A binder for this site had to meet a small, largely polar surface of helices and loops, where glutamates lay among basic, neutral polar and aliphatic side chains. Covering such groups costs them their water, which an interface must repay. The target was an RNA polymerase sigma factor 70 region 4 type 2 domain-containing protein from the Patescibacteria group, and the binder was an antibody Fv. All structures and binding effects described here were computational estimates, and only experiments could confirm them.

Target sequence: MTNLDKAISILPEHYRKVLELRFDKKFTIHETAEYMNLEMVAVRNLQYRALKELNQVLAELHRANAISKKYS

Starting Fv: VH: EVHLQQSGPELVKPGASVKMSCKTSGYIPPGSYVHWMKQSHGKSLEWIGGIELLGGDATYNQKFKVRATLTVGRSSSTAYMDLRSLTSEDSAVYYCVRPGQPGVSGMDVWGAGTTVTVSS VL: DIVLTQSPGSLTVSLGQRATISCRASESLKDSRLELLHWYQQKPGQSPKLLIYRASNLAFGIPARFNGSGSGTDFALTINPVEADDVATYFCQQSYSDVRTFGGGTKLEIK

Modelled complex:
């Protein structure tokens, strides 16, 4: 399980869902809005917040790995 | 089940403001929007804007942006539209609308409309 | 803004006949496999009612005699057979843009 896979798995469900549809399934913004029953602007906002949270979690995992490597 | 209850008719003078309400009942899913439409007598509809019920984020048709303000009440169950600097061209029925069911991209839940009459 | 042009402006048909209403968009409403054009019925003194979503899908509770078709820039609503209850004005509407726009409407009357 990669750090990316781990980080995605611990996101809130709505964040994880939008990232899966957009990047894993390659849905357009229109297709994602349709599937989630959301407005396009809401999908764009949700995606922005999901990516921001993902980046924060990835940064934490990278810091944890760096600490573990230093003391192993 | 979603229902939209709109405030009653308004008779106002040119230059005045009007604030109308749209109370939604039923479950409000995260990211749900209420939209506002204008229909002048005998004409088609124009989209004014939309507002997210839980977060209060609003988007506007540029045509209406200067004179229209969309807000949401503290409970997130009531949306408001404030129209300012009214002229006779603003006499219309104003609808609030939203999507009601998953997988339906059209506007399937409509309020009964608020009739605004601007008289000189 | 995306302009939707409906034709005809009004239409008079006999009971039991076919009515066809056209909607043409100033730019394509297609995104992937989605056709982001919807049809509404509005009877006098009432709010609009969703008939067809995404060009060809019947809304809940709408009779099968209503049919939507078309793709890209050219769309049609067909009512066959026309019944007395169908006297109304019909609008197309696009959701391809965040700025929603409507066609000018088509008034259906029974002869």
């Amino acid at each position: 399980m990669t750090n990316l896979d781990k980080a995605i798995s611990i996101l809130p469900e709505h964040y994880r869902k939008v990232l899966e549809l957009r990047f894993d399934k390659k849905f357009t913004i229109h297709e994602t809005a349709e599937y989630m029953n959301l407005e396009m602007v809401a999908v764009r906002n949700l995606q922005y917040r999901a990516l921001k949270e993902l980046n924060q979690v990835l940064a934490e995992l990278h810091r944890a790995n760096a600490i573990s490597k230093k003391y192993s | 089940e979603v229902h939209l209850q709109q405030s009653g008719p308004e008779l106002v003078k040119p230059g005045a403001s009007v604030k109308m309400s749209c109370k939604t009942s039923g479950y409000i899913p995260p990211g749900s929007y209420v939209h506002w439409m204008k229909q002048s007598h005998g004409k088609s509809l124009e989209w004014i804007g939309g507002i997210e019920l839980l977060g209060g984020d609003a988007t506007y048709n540029q045509k209406f942006k200067v004179r229209a303000t969309l807000t949401v009440g503290r409970s997130s169950s009531t949306a408001y539209m404030d129209l300012r600097s009214l002229t006779s061209e603003d006499s219309a029925v104003y609808y609030c609308v939203r999507p009601g069911q998953p997988g339906v991209s059209g506007m399937d839940v409509w309020g009964a409309g608020t009739t605004v009459t601007v008289s000189s | 803004d995306i302009v939707l042009t409906q034709s005809p402006g009004s239409l008079t048909v006999s009971l039991g006949q076919r009515a066809t209403i056209s909607c043409r968009a100033s730019e394509s409403l297609k995104d992937s496999r989605l056709e982001l054009l919807h049809w509404y019925q509005q009877k006098p003194g009432q709010s609009p009612k969703l008939l067809i979503y995404r060009a060809s899908n019947l809304a809940f509770g709408i009779p099968a005699r209503f049919n939507g078709s078309g793709s890209g820039t050219d769309f049609a609503l067909t009512i066959n057979p026309v019944e007395a209850d169908d006297v109304a004005t019909y609008f197309c509407q696009q959701s391809y843009s965040d700025v929603r726009t409507f066609g000018g409407g088509t008034k259906l009357e029974i002869k």

Numbering ran sequentially along each chain and followed no antibody scheme. The starting Fv served as the first working design.

The first mutant, heavy-chain G31->R with light-chain D98->T, was a far poorer predicted binder and was set aside. In the working design, D98 in CDR-L3 formed a salt bridge with target R44, while G31 in CDR-H1 only grazed target L38. The mutant could not be placed reliably on the target. Either the loss of the carboxylate or the added bulk and charge of arginine may have been responsible.

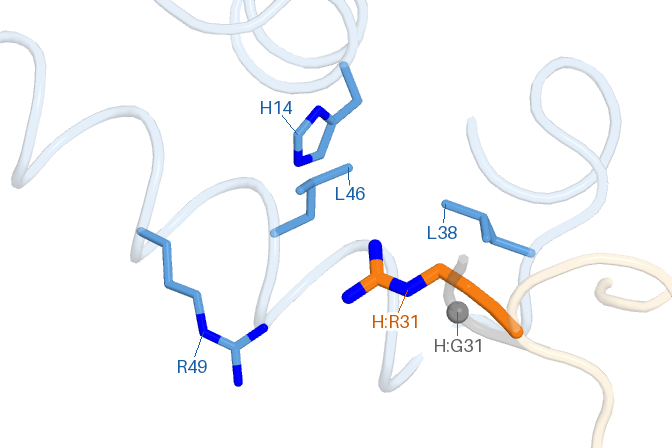
Heavy-chain G31->R is shown with target H14, L38, L46 and R49, with the old side chain in gray, the new one in orange and target residues in blue. Dashes in these pictures mark polar contacts in a single prediction; the text counts only contacts that most of the models share.

With heavy-chain L53->P and light-chain Y96->F, predicted binding was essentially unchanged, and neither substitution was kept. Position 53 in CDR-H2 had no consistent target contact as either residue. In CDR-L3, phenylalanine preserved both the packing against target H30 and the backbone hydrogen bond to it, suggesting that the tyrosine hydroxyl was dispensable.

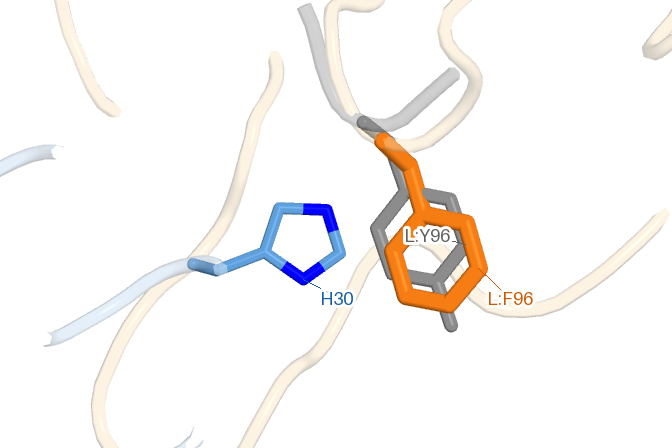
Light-chain Y96->F is shown with target H30.

Light-chain S32->R and S97->R together improved the modelled interface, and this mutant became the working design. S32 in CDR-L1 had packed against target E31 and hydrogen-bonded to it. The longer, cationic arginine formed a salt bridge with E31, lay against both T28 and E31, and donated a hydrogen bond to the target K26 backbone. Position 97 in CDR-L3 merely brushed target M40 before and after. The contacts pointed to R32 as the likelier contributor, although the two substitutions were not tested separately.

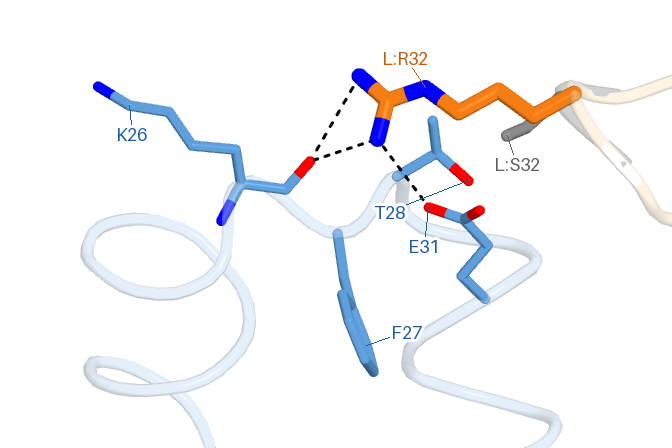
Light-chain S32->R is shown with target K26, F27, T28 and E31.

Heavy-chain P102->D combined with light-chain Y96->V sharply reduced predicted binding, so the working design stood. P102 in CDR-H3 had rested against target N37, and light-chain Y96 against target H30; no dependable binding geometry emerged for the mutant. Aspartate may have been repelled by the glutamate-rich site, and valine may have been too short to replace the aromatic ring, but the two effects could not be disentangled.

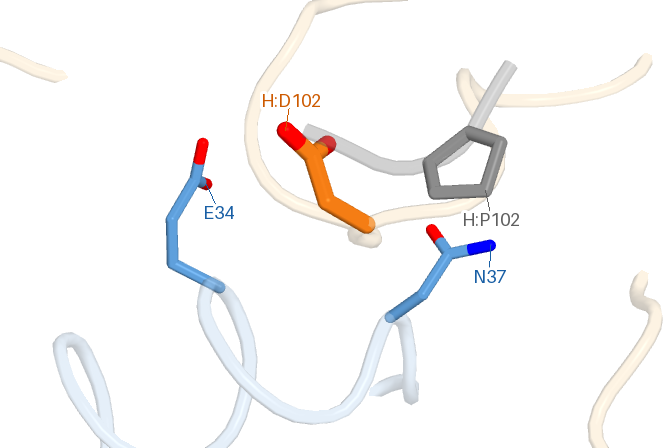
Heavy-chain P102->D is shown with target E34 and N37, with the mutant superimposed on the earlier design's pose.

The mutant carrying heavy-chain P102->L and light-chain R33->T was a better predicted binder, and both substitutions were carried forward. Leucine gave up the proline's contact with target N37 without finding a stable partner, and position 33 in CDR-L1 engaged the target in neither form. The new contacts arose nearby, where heavy-chain V104 packed against target A33 and L38. Replacing proline may have let CDR-H3 settle differently, but the substituted residues' own contacts did not explain the gain.

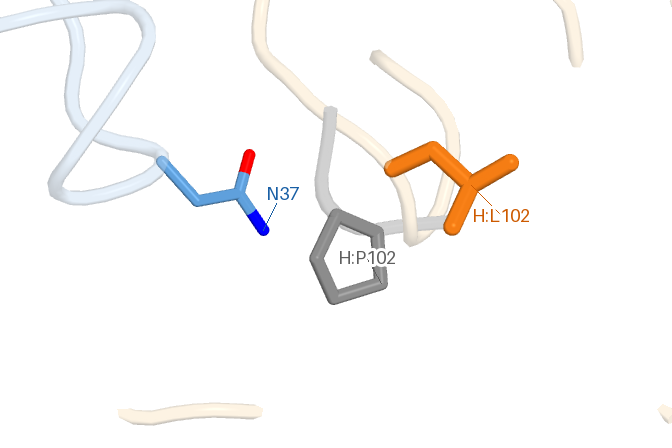
Heavy-chain P102->L is shown with target N37.

When heavy-chain S105->H was paired with light-chain L34->T, the modelled interface deteriorated severely, and the pair was discarded. S105 in CDR-H3 had hydrogen-bonded to target E34, while L34 in CDR-L1 lay across target H30, E31 and E34. The mutant had no well-defined bound position. Histidine may have crowded a space suited to serine, and the shorter, more polar threonine probably could not span the surface that leucine had covered.

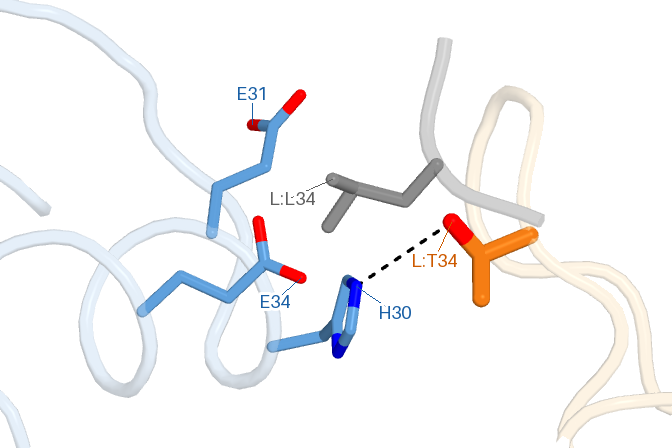
Light-chain L34->T is shown with target H30, E31 and E34.

Heavy-chain Y33->H alone gave a much poorer predicted binder and was not retained. The CDR-H1 tyrosine had packed against target E39 and V41, whereas histidine kept only the E39 contact, and the Fv shifted on the target. The larger, more hydrophobic ring therefore appeared to help seat the heavy chain.

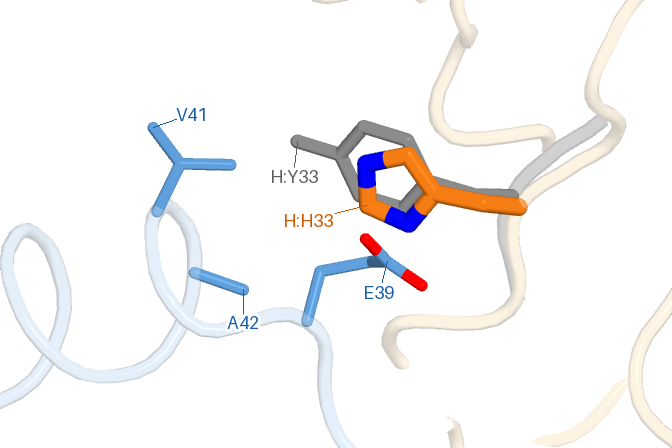
Heavy-chain Y33->H is shown with target E39, V41 and A42.

After light-chain L36->V, predicted binding was greatly reduced, and leucine stayed in the working design. This CDR-L1 residue had packed against target H30, and with valine the complex could no longer be modelled with confidence. Valine is also hydrophobic but is one carbon shorter and branches closer to the backbone, so the position seemed to depend on reach and shape.

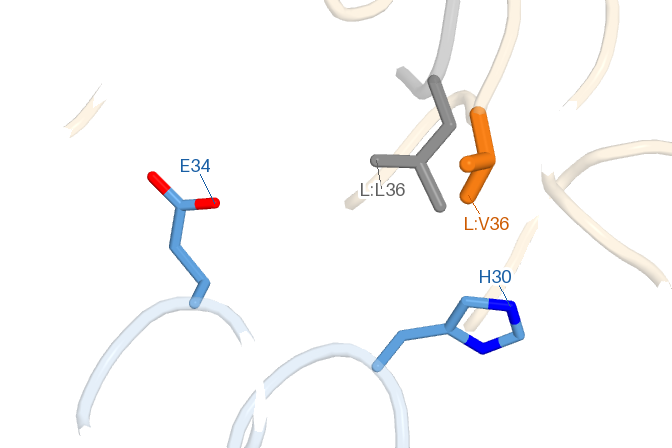
Light-chain L36->V is shown with target H30 and E34.

Heavy-chain T59->K caused a large deterioration of the modelled interface and was dropped. T59 in CDR-H2 had made only marginal contact with target V41, too little to explain why the mutant lacked a reliable bound orientation. One possibility was that a long, charged side chain was poorly accommodated beside the nonpolar valine.

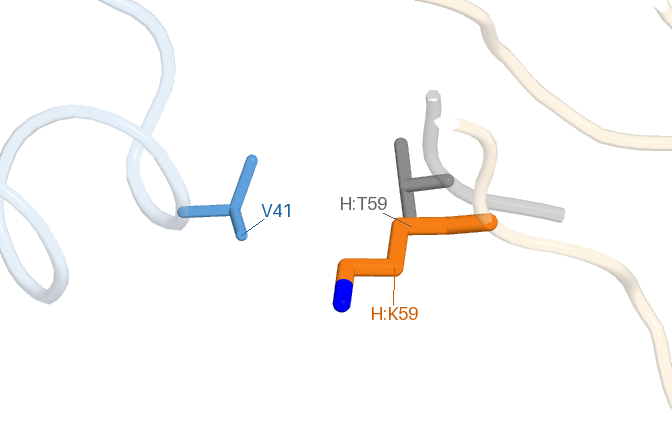
Heavy-chain T59->K is shown with target V41.

Light-chain D31->Y and R100->Y produced a far poorer predicted binder, which was not pursued. D31 in CDR-L1 had packed against and hydrogen-bonded to target T28 and H30, despite lying near the like-charged target E31. R100 in CDR-L3 had formed a salt bridge with target E39. The mutant's placement was too uncertain to assign contacts, but any relief of repulsion was presumably outweighed by exchanging well-matched polar groups for bulky rings at one or both sites.

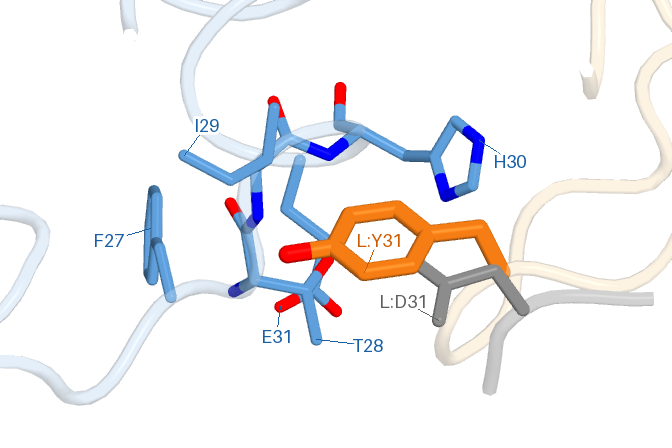
Light-chain D31->Y is shown with target F27, T28, I29, H30 and E31, with the mutant superimposed on the earlier design's pose.

Heavy-chain L102->G improved predicted binding and entered the working design. Where leucine had made no lasting contact, the glycine backbone hydrogen-bonded to target N37. Neighbouring heavy-chain Q101 also came to pack against target E34 and N37 and to hydrogen-bond to the E34 backbone. In exchange, heavy-chain Y33 lost contact with target V41, and heavy-chain V104 with target A33 and L38. Glycine's small size and flexibility plausibly allowed a closer backbone approach than proline, aspartate or leucine had permitted.

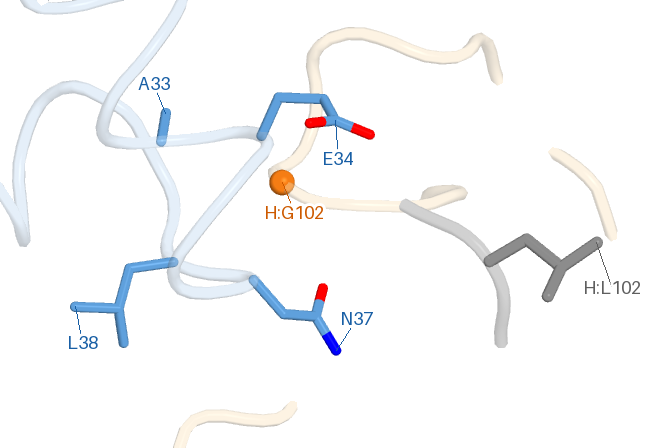
Heavy-chain L102->G is shown with target A33, E34, N37 and L38, with the previous binder superimposed on the new pose.

For light-chain R32->G with Y96->F, predicted binding was reduced, and the working design was retained. Glycine lost the salt bridge with target E31 and the hydrogen bond to the target K26 backbone, and it scarcely reached T28 or E31. New hydrogen bonds from light-chain T33 to target E31 evidently did not compensate. Because F96 again kept its contacts with target H30 and had been tolerated earlier, removal of the arginine was the more probable cause.

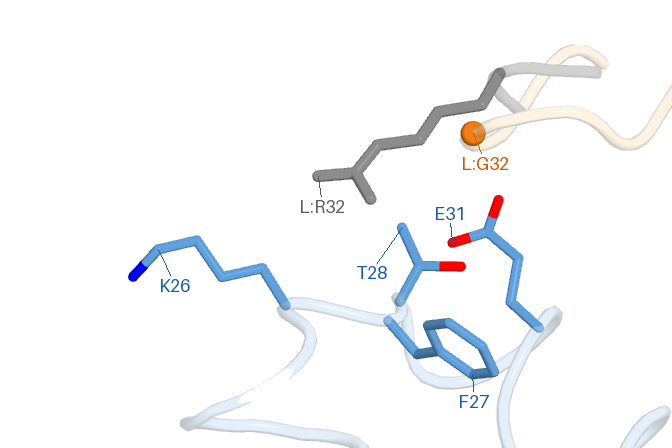
Light-chain R32->G is shown with target K26, F27, T28 and E31.

Heavy-chain S32->P and light-chain T33->R left predicted binding about the same and were not adopted. Neither position, in CDR-H1 and CDR-L1 respectively, contacted the target consistently before or after. Restoring the original light-chain arginine at no evident cost suggested that its earlier removal had mattered less than the accompanying heavy-chain P102->L.

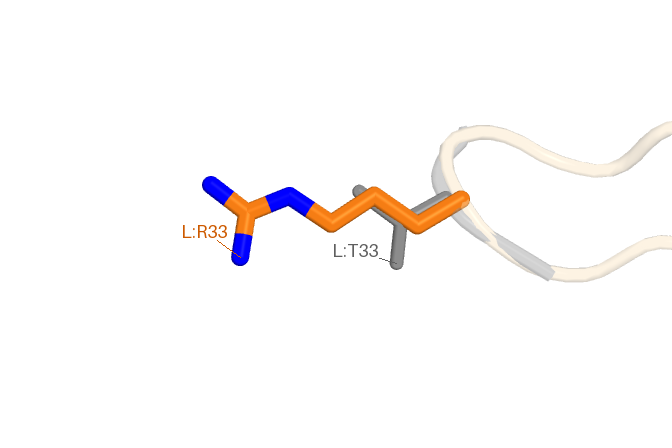
Light-chain T33->R is shown, with no target residue near enough to be drawn.

With heavy-chain Q101->K and light-chain Y96->T, the modelled interface deteriorated, and neither substitution was carried forward. Lysine still packed against target E34 and N37 but traded the hydrogen bond to the E34 backbone for a salt bridge. Threonine kept the backbone hydrogen bond to target H30 and lost the ring's packing. Elsewhere, light-chain R32 released the target K26 backbone and packed against target E31, which also gained a hydrogen bond from light-chain T33. The added ion pair apparently did not offset the losses, though either substitution could have driven the result.

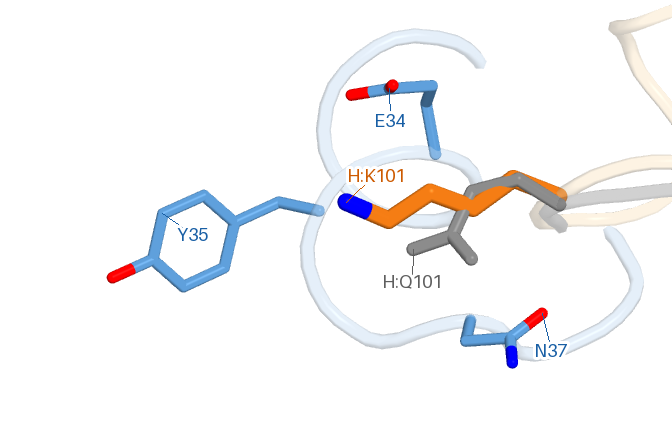
Heavy-chain Q101->K is shown with target E34, Y35 and N37.

Heavy-chain T59->Y together with G103->I yielded a poorer predicted binder, leaving the working design in place. Tyrosine maintained the packing against target V41 and added a hydrogen bond to target E39, while position 103 in CDR-H3 exchanged a glancing contact with E39 for one with target N37. Light-chain R54 regained a salt bridge with target E34, but heavy-chain Q101 lost its hold on target E34 and N37. A branched residue in place of glycine may have distorted CDR-H3, although a contribution from the tyrosine could not be excluded.

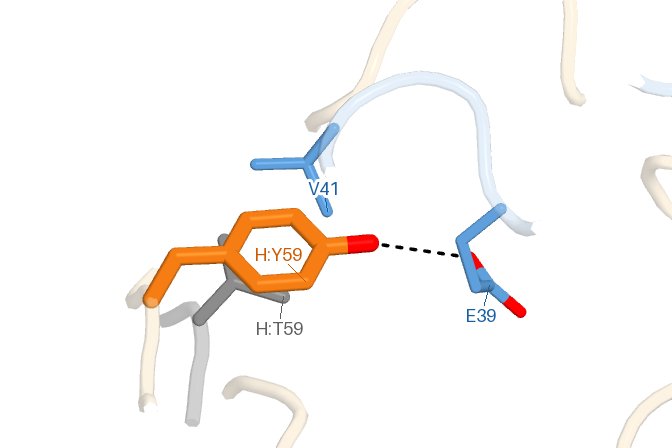
Heavy-chain T59->Y is shown with target E39 and V41.

The best design overall was the one obtained with heavy-chain L102->G. It differed from the starting Fv by heavy-chain P102->G and light-chain S32->R, R33->T and S97->R. It was a far better predicted binder than the start, with an interface modelled at moderate confidence.

Final Fv: VH: EVHLQQSGPELVKPGASVKMSCKTSGYIPPGSYVHWMKQSHGKSLEWIGGIELLGGDATYNQKFKVRATLTVGRSSSTAYMDLRSLTSEDSAVYYCVRPGQGGVSGMDVWGAGTTVTVSS VL: DIVLTQSPGSLTVSLGQRATISCRASESLKDRTLELLHWYQQKPGQSPKLLIYRASNLAFGIPARFNGSGSGTDFALTINPVEADDVATYFCQQSYRDVRTFGGGTKLEIK

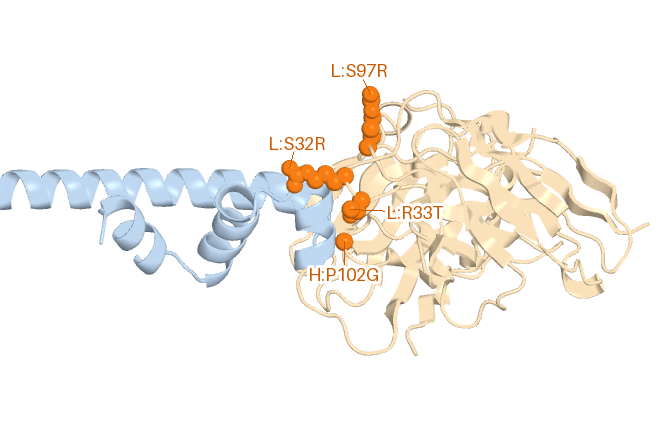
The whole final complex is shown with the target in pale blue, the binder in pale orange and the side chains that differ from the start as orange spheres.

Taken together, the predictions favored a light chain that surrounded target H30 with leucines at 34 and 36, an aromatic ring at 96 and a hydrogen-bonding aspartate at 31. Around this patch they favored complementary charges, with light-chain R32, R100 and D98 facing target E31, E39 and R44, respectively. In the heavy chain, the preferred arrangement placed Y33 and H35 against target E39, a compact threonine at 59 beside target V41, and V104 against target E34 and M40. Glycines at heavy-chain 102 and 103 appeared to let Q101 and the loop backbone reach target E34 and N37.

The clearest things to avoid in the models were a shorter side chain at light-chain 36, a smaller polar ring at heavy-chain 33 and lysine at heavy-chain 59, each tested alone. Paired substitutions argued more tentatively against removing the light-chain salt bridges, trimming light-chain 34 or 96, and adding bulk or charge to CDR-H3.